A minibinder for a bacterial HD/PDEase domain, substitution by substitution

Let's begin with a glutamine. It sits in a loop between helices of our target, a bacterial HD/PDEase domain-containing protein, and its amide can both donate and accept hydrogen bonds. We approach it with a 65-residue minibinder. Every structure and every change in binding you will meet here is computed, and none is measured at the bench.

Here is the target: MLSERFTAALTYATELHAKQVRKGSGVPYIAHLLGVTSIALEHGANEDEAIASLLHDAIEDQGGAATRAEIRQRFGENVTAIVDACTDADTTPKPPWKQRKQAYIAHIPTASPSVLLVSAADKLYNAQSILRDYRIVGETLWQRFQGGRTGTLWYYRALVDAFNKTKVTPLVEELERVVLELEMLTNHKK

And here is the starting binder: QEELIEASKRYLRRLVENGDGEHEPEDLEYYNKIKSAWVEDGWVFIEFENPDQGILEIPLDEVLQ

In silico complex, binder last:
């Protein structure tokens, strides 16, 4: 099923993000990439989609146009197209937070099946991380996010709604279950 | 309240400096321009001059530290 191409992508992603950590937790960044890829594979990702999952933040985080060219050369146009579609911002300065999130949500109805899979896997991983960390540190979690408590909850609910309007899948159903749990826990704190 | 606004700016700058969460140096352009700030139920609500940034809410006790 997965070939030497996947092994090469795993090595490349590990090297590319070697000095990067998850903001807030400080966990090595590769943990995020592996988690997203694991979710994608369990939901039927093909090899290109799995490689794109490993590399989905590479263009945004690590080198822009040069990294895009490297991905294209190593893994081909299809992988590059998926990674491009997952890239949130490539301007400096970045647009304001809510504008960026609204733009991302607005593109979901036109996203390819591969982009929907990788994107939903990424959002599920992040929602699971938020829920886990909320149970540990409570309301201090929200200072990690530019949207705060209200903005972050809005964003994840809007993502669920947009994904469901585009295509209902077991992956998005799991995302909604995590978001519902988070909504229930935080509403208790009103 | 000008004092709450200044405390909120100091807090947000501290988050950027500590590398904590999603707060990047380029976000200071938005964080330095607060239109209003107020307190409800132990939270500080921050309205930025740029409305496309959204409203940020943070725990009051964190802002006052």
């Amino acid at each position: 099923m997965l070939s030497e191409r996947f092994t090469a992508a795993l090595t490349y992603a590990t090297e590319l993000h070697a000095k990067q950590v998850r903001k807030g937790s400080g966990v090595p960044y590769i943990a995020h990439l592996l988690g997203v890829t694991s979710i994608a594979l369990e939901h039927g990702a093909n090899e290109d989609e799995a490689i794109a999952s490993l590399l989905h933040d590479a263009i945004e985080d690590q080198g822009g146009a040069a990294t895009r060219a490297e991905i294209r050369q190593r893994f081909g146009e299809n992988v590059t197209a998926i990674v491009d579609a997952c890239t949130d911002a490539d301007t400096t300065p970045k647009p304001p937070w809510k504008q960026r999130k609204q733009a991302y949500i607005a593109h979901i109805p036109t996203a390819s099946p591969s982009v929907l899979l990788v994107s939903a896997a990424d959002k599920l991983y992040n929602a699971q991380s938020i829920l886990r960390d909320y149970r540990i540190v409570g309301e201090t979690l929200w200072q990690r996010f530019q949207g705060g408590r209200t903005g972050t909850l809005w964003y994840y609910r809007a993502l669920v709604d947009a994904f469901n309007k585009t295509k209902v899948t077991p992956l998005v159903e799991e995302l909604e279950r995590v978001v519902l749990e988070l909504e229930m826990l935080t509403n208790h704190k009103k | 309240q000008e004092e709450l606004i200044e405390a909120s700016k100091r807090y947000l700058r501290r988050l950027v400096e500590n590398g904590d969460g999603e707060h990047e140096p380029e976000d200071l352009e938005y964080y330095n321009k607060i239109k209003s700030a107020w307190v409800e139920d132990g939270w500080v609500f921050i309205e930025f001059e740029n409305p496309d940034q959204g409203i940020l809410e943070i725990p009051l006790d964190e802002v006052l530290q």

Our glutamine is target Q146. The site includes the stretch around it, E139 to T150, a proline-rich segment from P93 to Q99, and K23 at the edge. We compare each mutant with the reference, meaning the best design so far, beginning with the starting binder.

We start in a binder loop with E22Y, and predicted affinity decreases. E22 rests against target F145 and hydrogen bonds with R144 and Q146, partly through its backbone. Tyrosine leaves the model without a reliable pose, so we can only infer that the ring fits this close approach poorly.

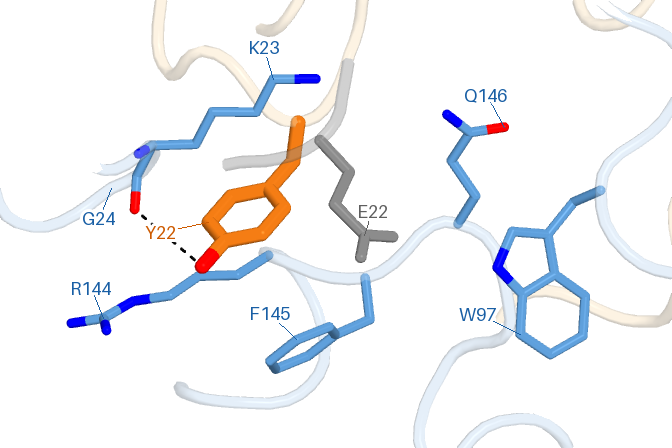
E22Y near target R144, F145 and Q146, with the old side chain gray, the new one orange and target residues blue. The close-ups each come from a single predicted structure, whose polar contacts are dashed; only those that persist from model to model count as bonds in the text.

Next door, H23Y is disfavored by the calculation. The histidine hydrogen bonds to the backbone of target Q143 and leans on Q146. The mutant's placement is uncertain, but tyrosine may be too long to make that bond.

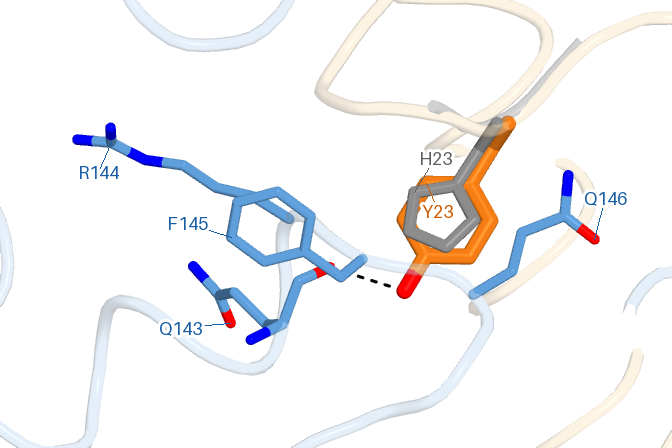
H23Y beside target residues Q143 to Q146.

In the same loop, D20N leaves predicted affinity about where it was. Aspartate only grazes target G24 and Q143, and asparagine grazes Q143 and R144, so the charge seems to matter little. We keep D20.

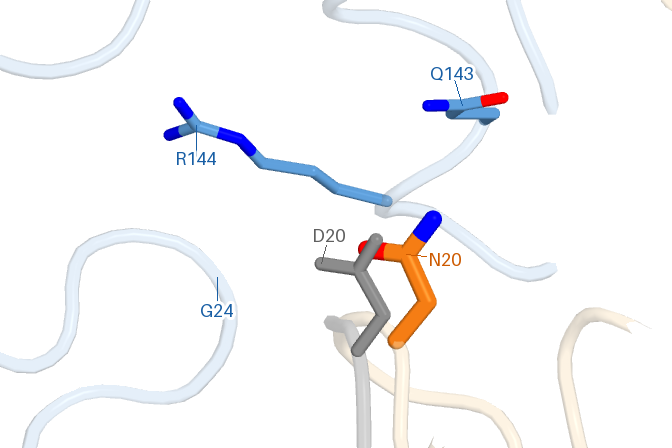
D20N with target G24, Q143 and R144.

Now to the binder's second helix and D27L, where the predicted effect is strongly negative. D27 hydrogen bonds to target Q146. Leucine's side chain cannot, and no dependable complex emerges; presumably the glutamine is left short of a polar partner.

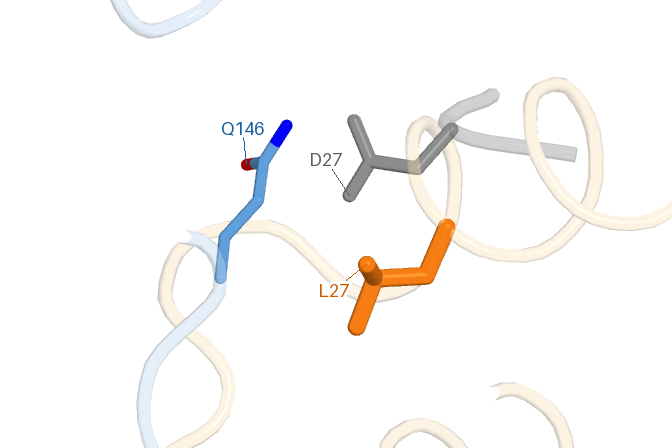
D27L and target Q146.

E26V/E57N changes the second helix and third strand together, and it is far inferior by the score. In the reference, E26 lies against target K94, while E57 contacts R149 and hydrogen bonds to both the side chain and backbone of T150. Shorter, uncharged residues may not reach, but the mutant's pose is unresolved and we cannot divide the blame.

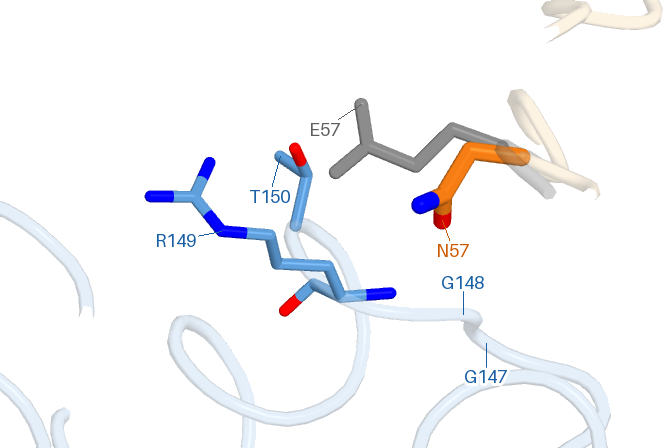
E57N, laid onto the reference pose, near target R149 and T150.

With Y30W, in the second helix, predicted affinity decreases. Tyrosine sits on target P96 and hydrogen bonds to the backbone of K94. Tryptophan is still aromatic, but larger and without the hydroxyl. Either difference could matter, and the model is too unsure of the complex to say which.

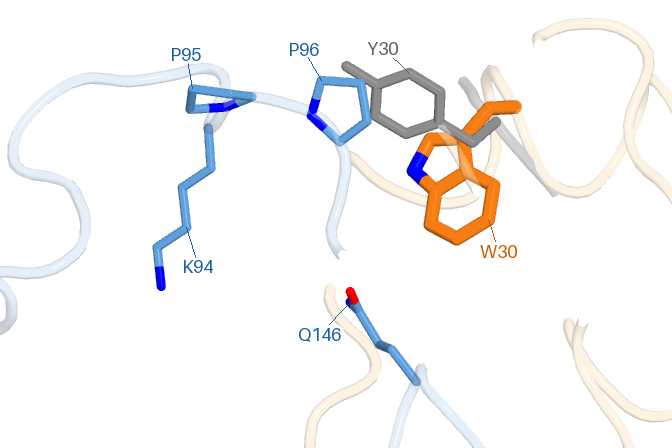
Y30W alongside target K94, P95 and P96.

Back in the loop, H23L is heavily disfavored by the calculation. Again we have no trustworthy pose, but leucine's side chain cannot hydrogen bond to the backbone of target Q143. Taken with tyrosine, this suggests that both the polarity and the size of histidine count.

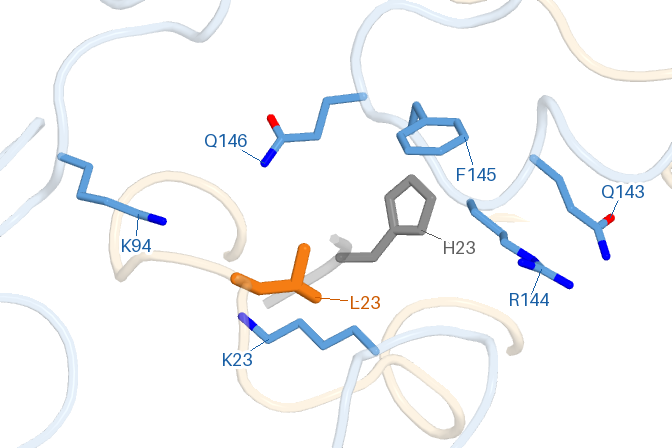
H23L, laid onto the reference pose, near target Q143 and Q146.

What about G21D? The predicted effect is neutral. This loop glycine hardly meets the target, whereas aspartate hydrogen bonds to the backbone of target G24 and settles against R144. Notice that added contacts need not bring a gain. G21 stays.

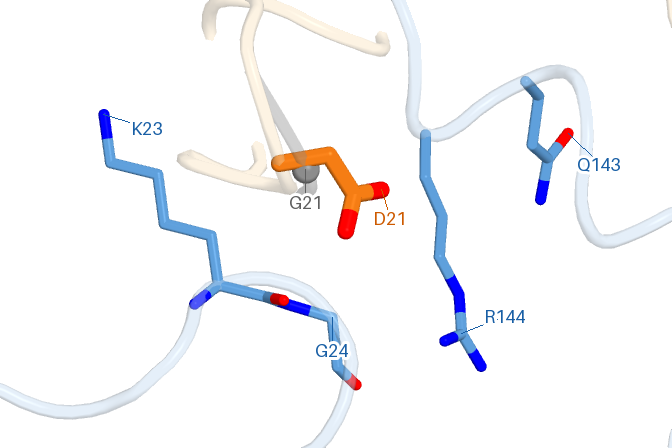
G21D among target K23, G24 and R144.

E24W, also in the loop, comes out roughly level with the reference. A salt bridge to target K23 gives way to ring packing on the same lysine. Binder L56 gains contact with target Q146, while E22 loses its bond to that residue's backbone. These trades may cancel, and we retain E24.

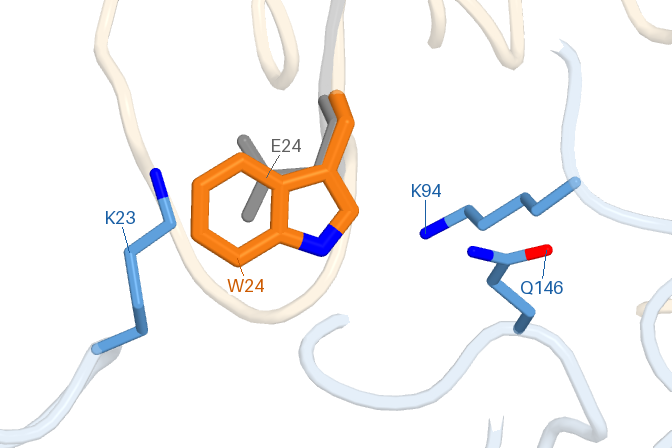
E24W with target K23, K94 and Q146.

For D27Y, predicted affinity decreases sharply. Tyrosine could in principle hydrogen bond to target Q146 as aspartate does, yet the binder cannot be placed with confidence. A polar group apparently needs the right reach, and perhaps the charge too.

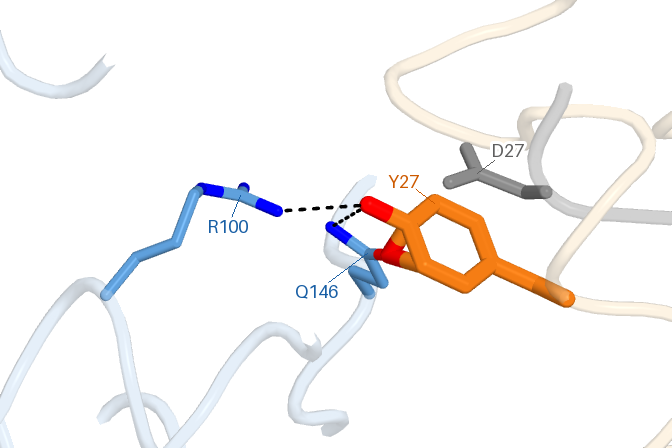
D27Y near target R100 and Q146.

The double mutant E22G/H23R is much inferior by the score. It replaces neighboring loop residues that hold target Q143 through Q146, and yields no credible pose. Glycine may loosen the loop, and arginine may be unwelcome near target R144, but we cannot separate the two.

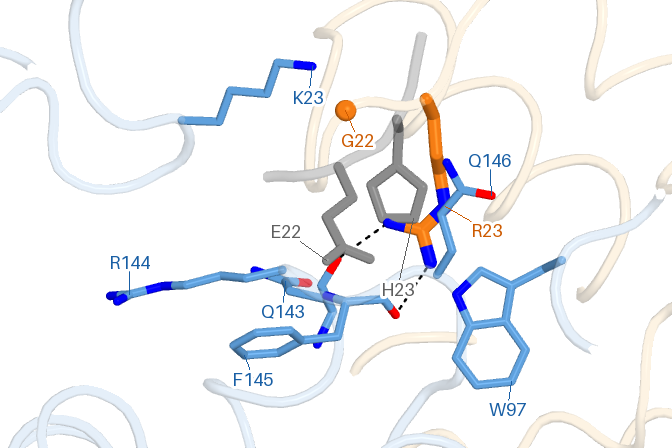
E22G/H23R beside target residues Q143 to Q146.

D27H/E62N has a negative predicted effect. Binder E62, in the third helix, only brushes target T140 and Q143, so suspicion falls on disturbing the bond from D27 to target Q146. With paired substitutions and an uncertain pose, that remains an inference.

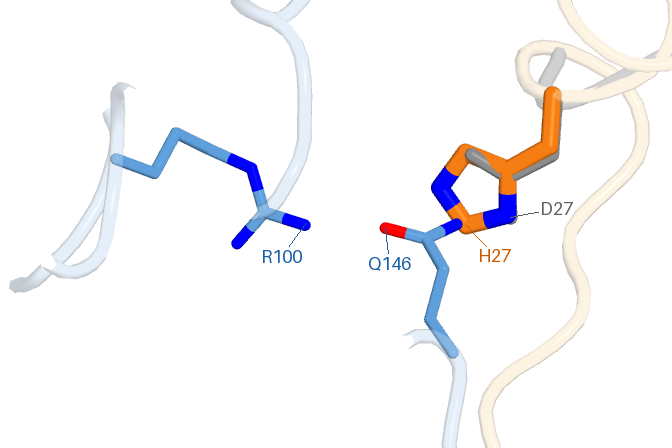
D27H near target R100 and Q146.

On the third strand we try L56M, and predicted affinity increases. Leucine touches target G147; methionine lies against Q146 itself, and binder Y31 now does too. E57 gains a backbone bond with target R149 and loses packing on T150, while E22 loses its bond to the Q146 backbone. A flexible, unbranched chain plausibly fits around the glutamine better. This mutant becomes the reference.

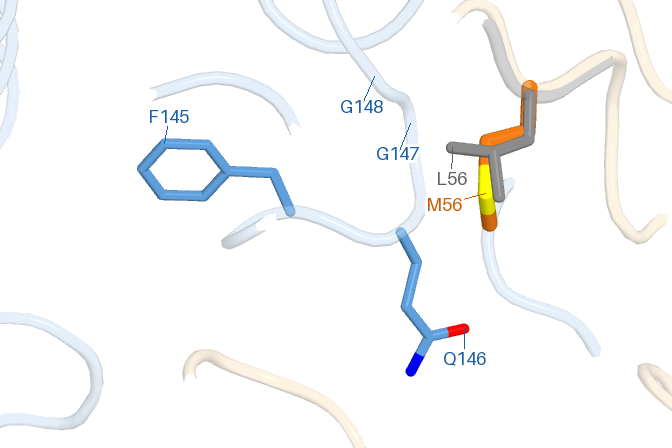
L56M with target residues F145 to G148.

From there, Y31D/E62M is strongly disfavored by the calculation. It removes the ring that now flanks target Q146 and puts another carboxylate near binder D27, while also replacing the lightly engaged E62. Losing the ring is a reasonable suspect, but no single mutant or reliable pose confirms it.

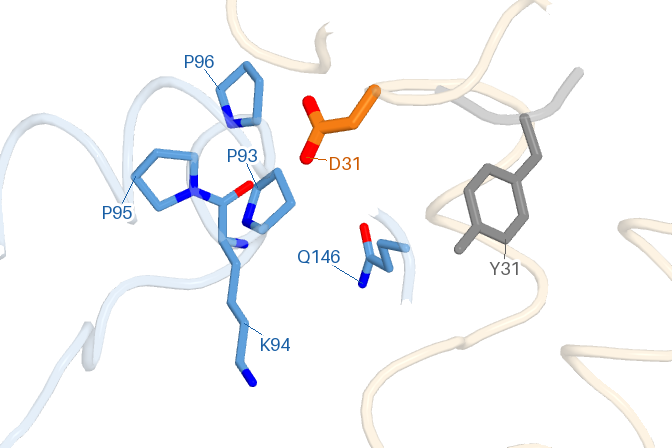
Y31D, laid onto the reference pose, near target P96 and Q146.

E62D makes no appreciable difference to predicted affinity. Glutamate skims target T140 and Q143, and aspartate skims E139 and T140. One loosely placed acid replaces another, and the reference stands.

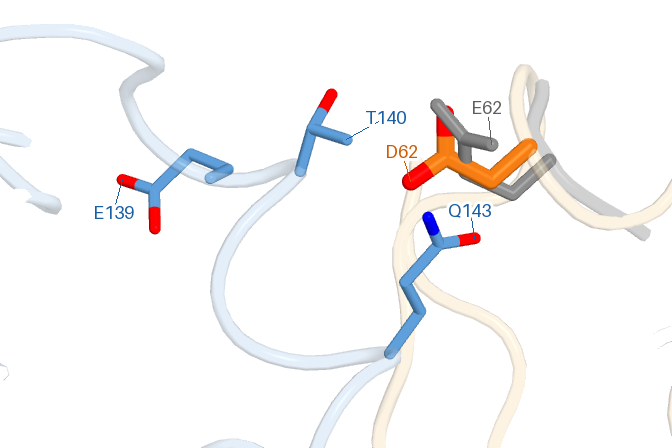
E62D with target E139, T140 and Q143.

Y11K/D52A, in the first helix and a loop, is superior by the score. Y11 hydrogen bonds to and packs against target Q143, which lysine scarcely reaches. A52 gives up the aspartate's packing on target Q99 but keeps the P96 contact and the backbone bonds to K98 and Q99. Meanwhile binder L15, E57 and E62 gain packing on target Q143, T150 and T140 respectively, and E57 loses its backbone bond with R149. The interface seems to resettle, and we cannot credit either substitution alone. Both join L56M in the reference.

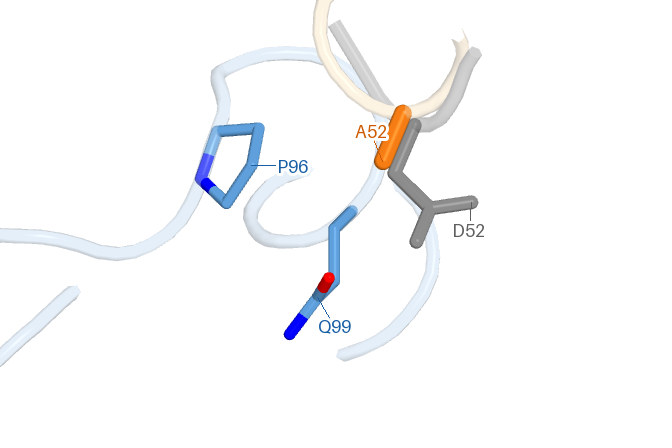
D52A beside target P96 and Q99.

In the first helix, L15H decreases predicted affinity. Histidine keeps leucine's contact with target Q143 and even adds a hydrogen bond, but binder H23 and Y31 both lose their packing on Q146. The local gain may cost the fit around that glutamine, so L15 stays.

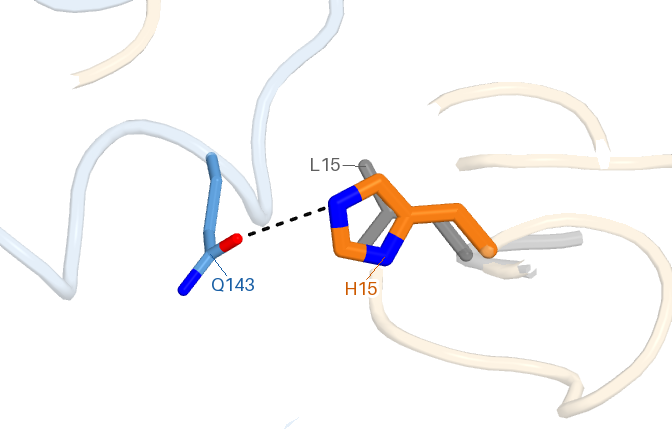
L15H and target Q143.

With E62V, the predicted effect is positive. In the current reference, E62 lies against target T140 and Q143 and hydrogen bonds to the latter. Valine keeps the packing, and binder K11 now bonds to Q143. I58 gains contact with target W142, and E57 trades packing on T150 for its backbone bond with R149. A compact, neutral residue may sit more comfortably on this target helix, near the acidic E139. We carry it forward.

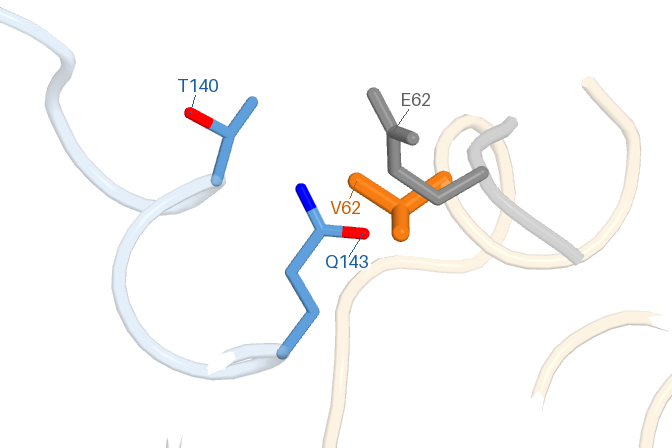
E62V with target T140 and Q143.

So the best design is Y11K/D52A/L56M/E62V, far superior to the start by the score, with a confidently modelled interface. Here is its sequence: QEELIEASKRKLRRLVENGDGEHEPEDLEYYNKIKSAWVEDGWVFIEFENPAQGIMEIPLDVVLQ

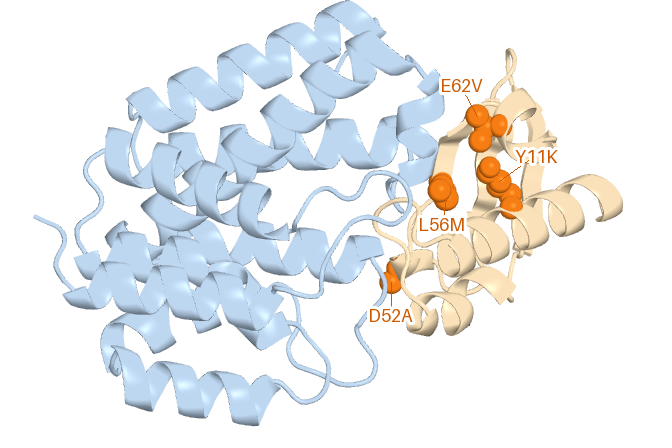
The whole final complex, with the target pale blue, the binder pale orange and the side chains of Y11K/D52A/L56M/E62V as orange spheres.

What, then, does this target want? Above all, the predictions favor a close, partly polar enclosure for target Q146. Binder D27, Q53 and the E22 backbone supply hydrogen bonds, while H23, Y31 and a flexible M56 form the walls. At the proline-rich segment they favor tyrosine at binder position 30, and alanine suffices at 52, where the backbone does the bonding. Along the target helix from E139 to Q143, they favor nonpolar packing from binder L15, W43, I58, P59 and V62, with K11 bonding to Q143. Beyond it, the long, acidic E57 pairs with target R149 and T150.

The calculations are largely indifferent to the substitutions tried at binder positions 20, 21 and 24. They advise against bulkier rings at 22, 23 and 30, leucine at 23, leucine or a ring at 27, and a new hydrogen bond that comes at the expense of packing around target Q146.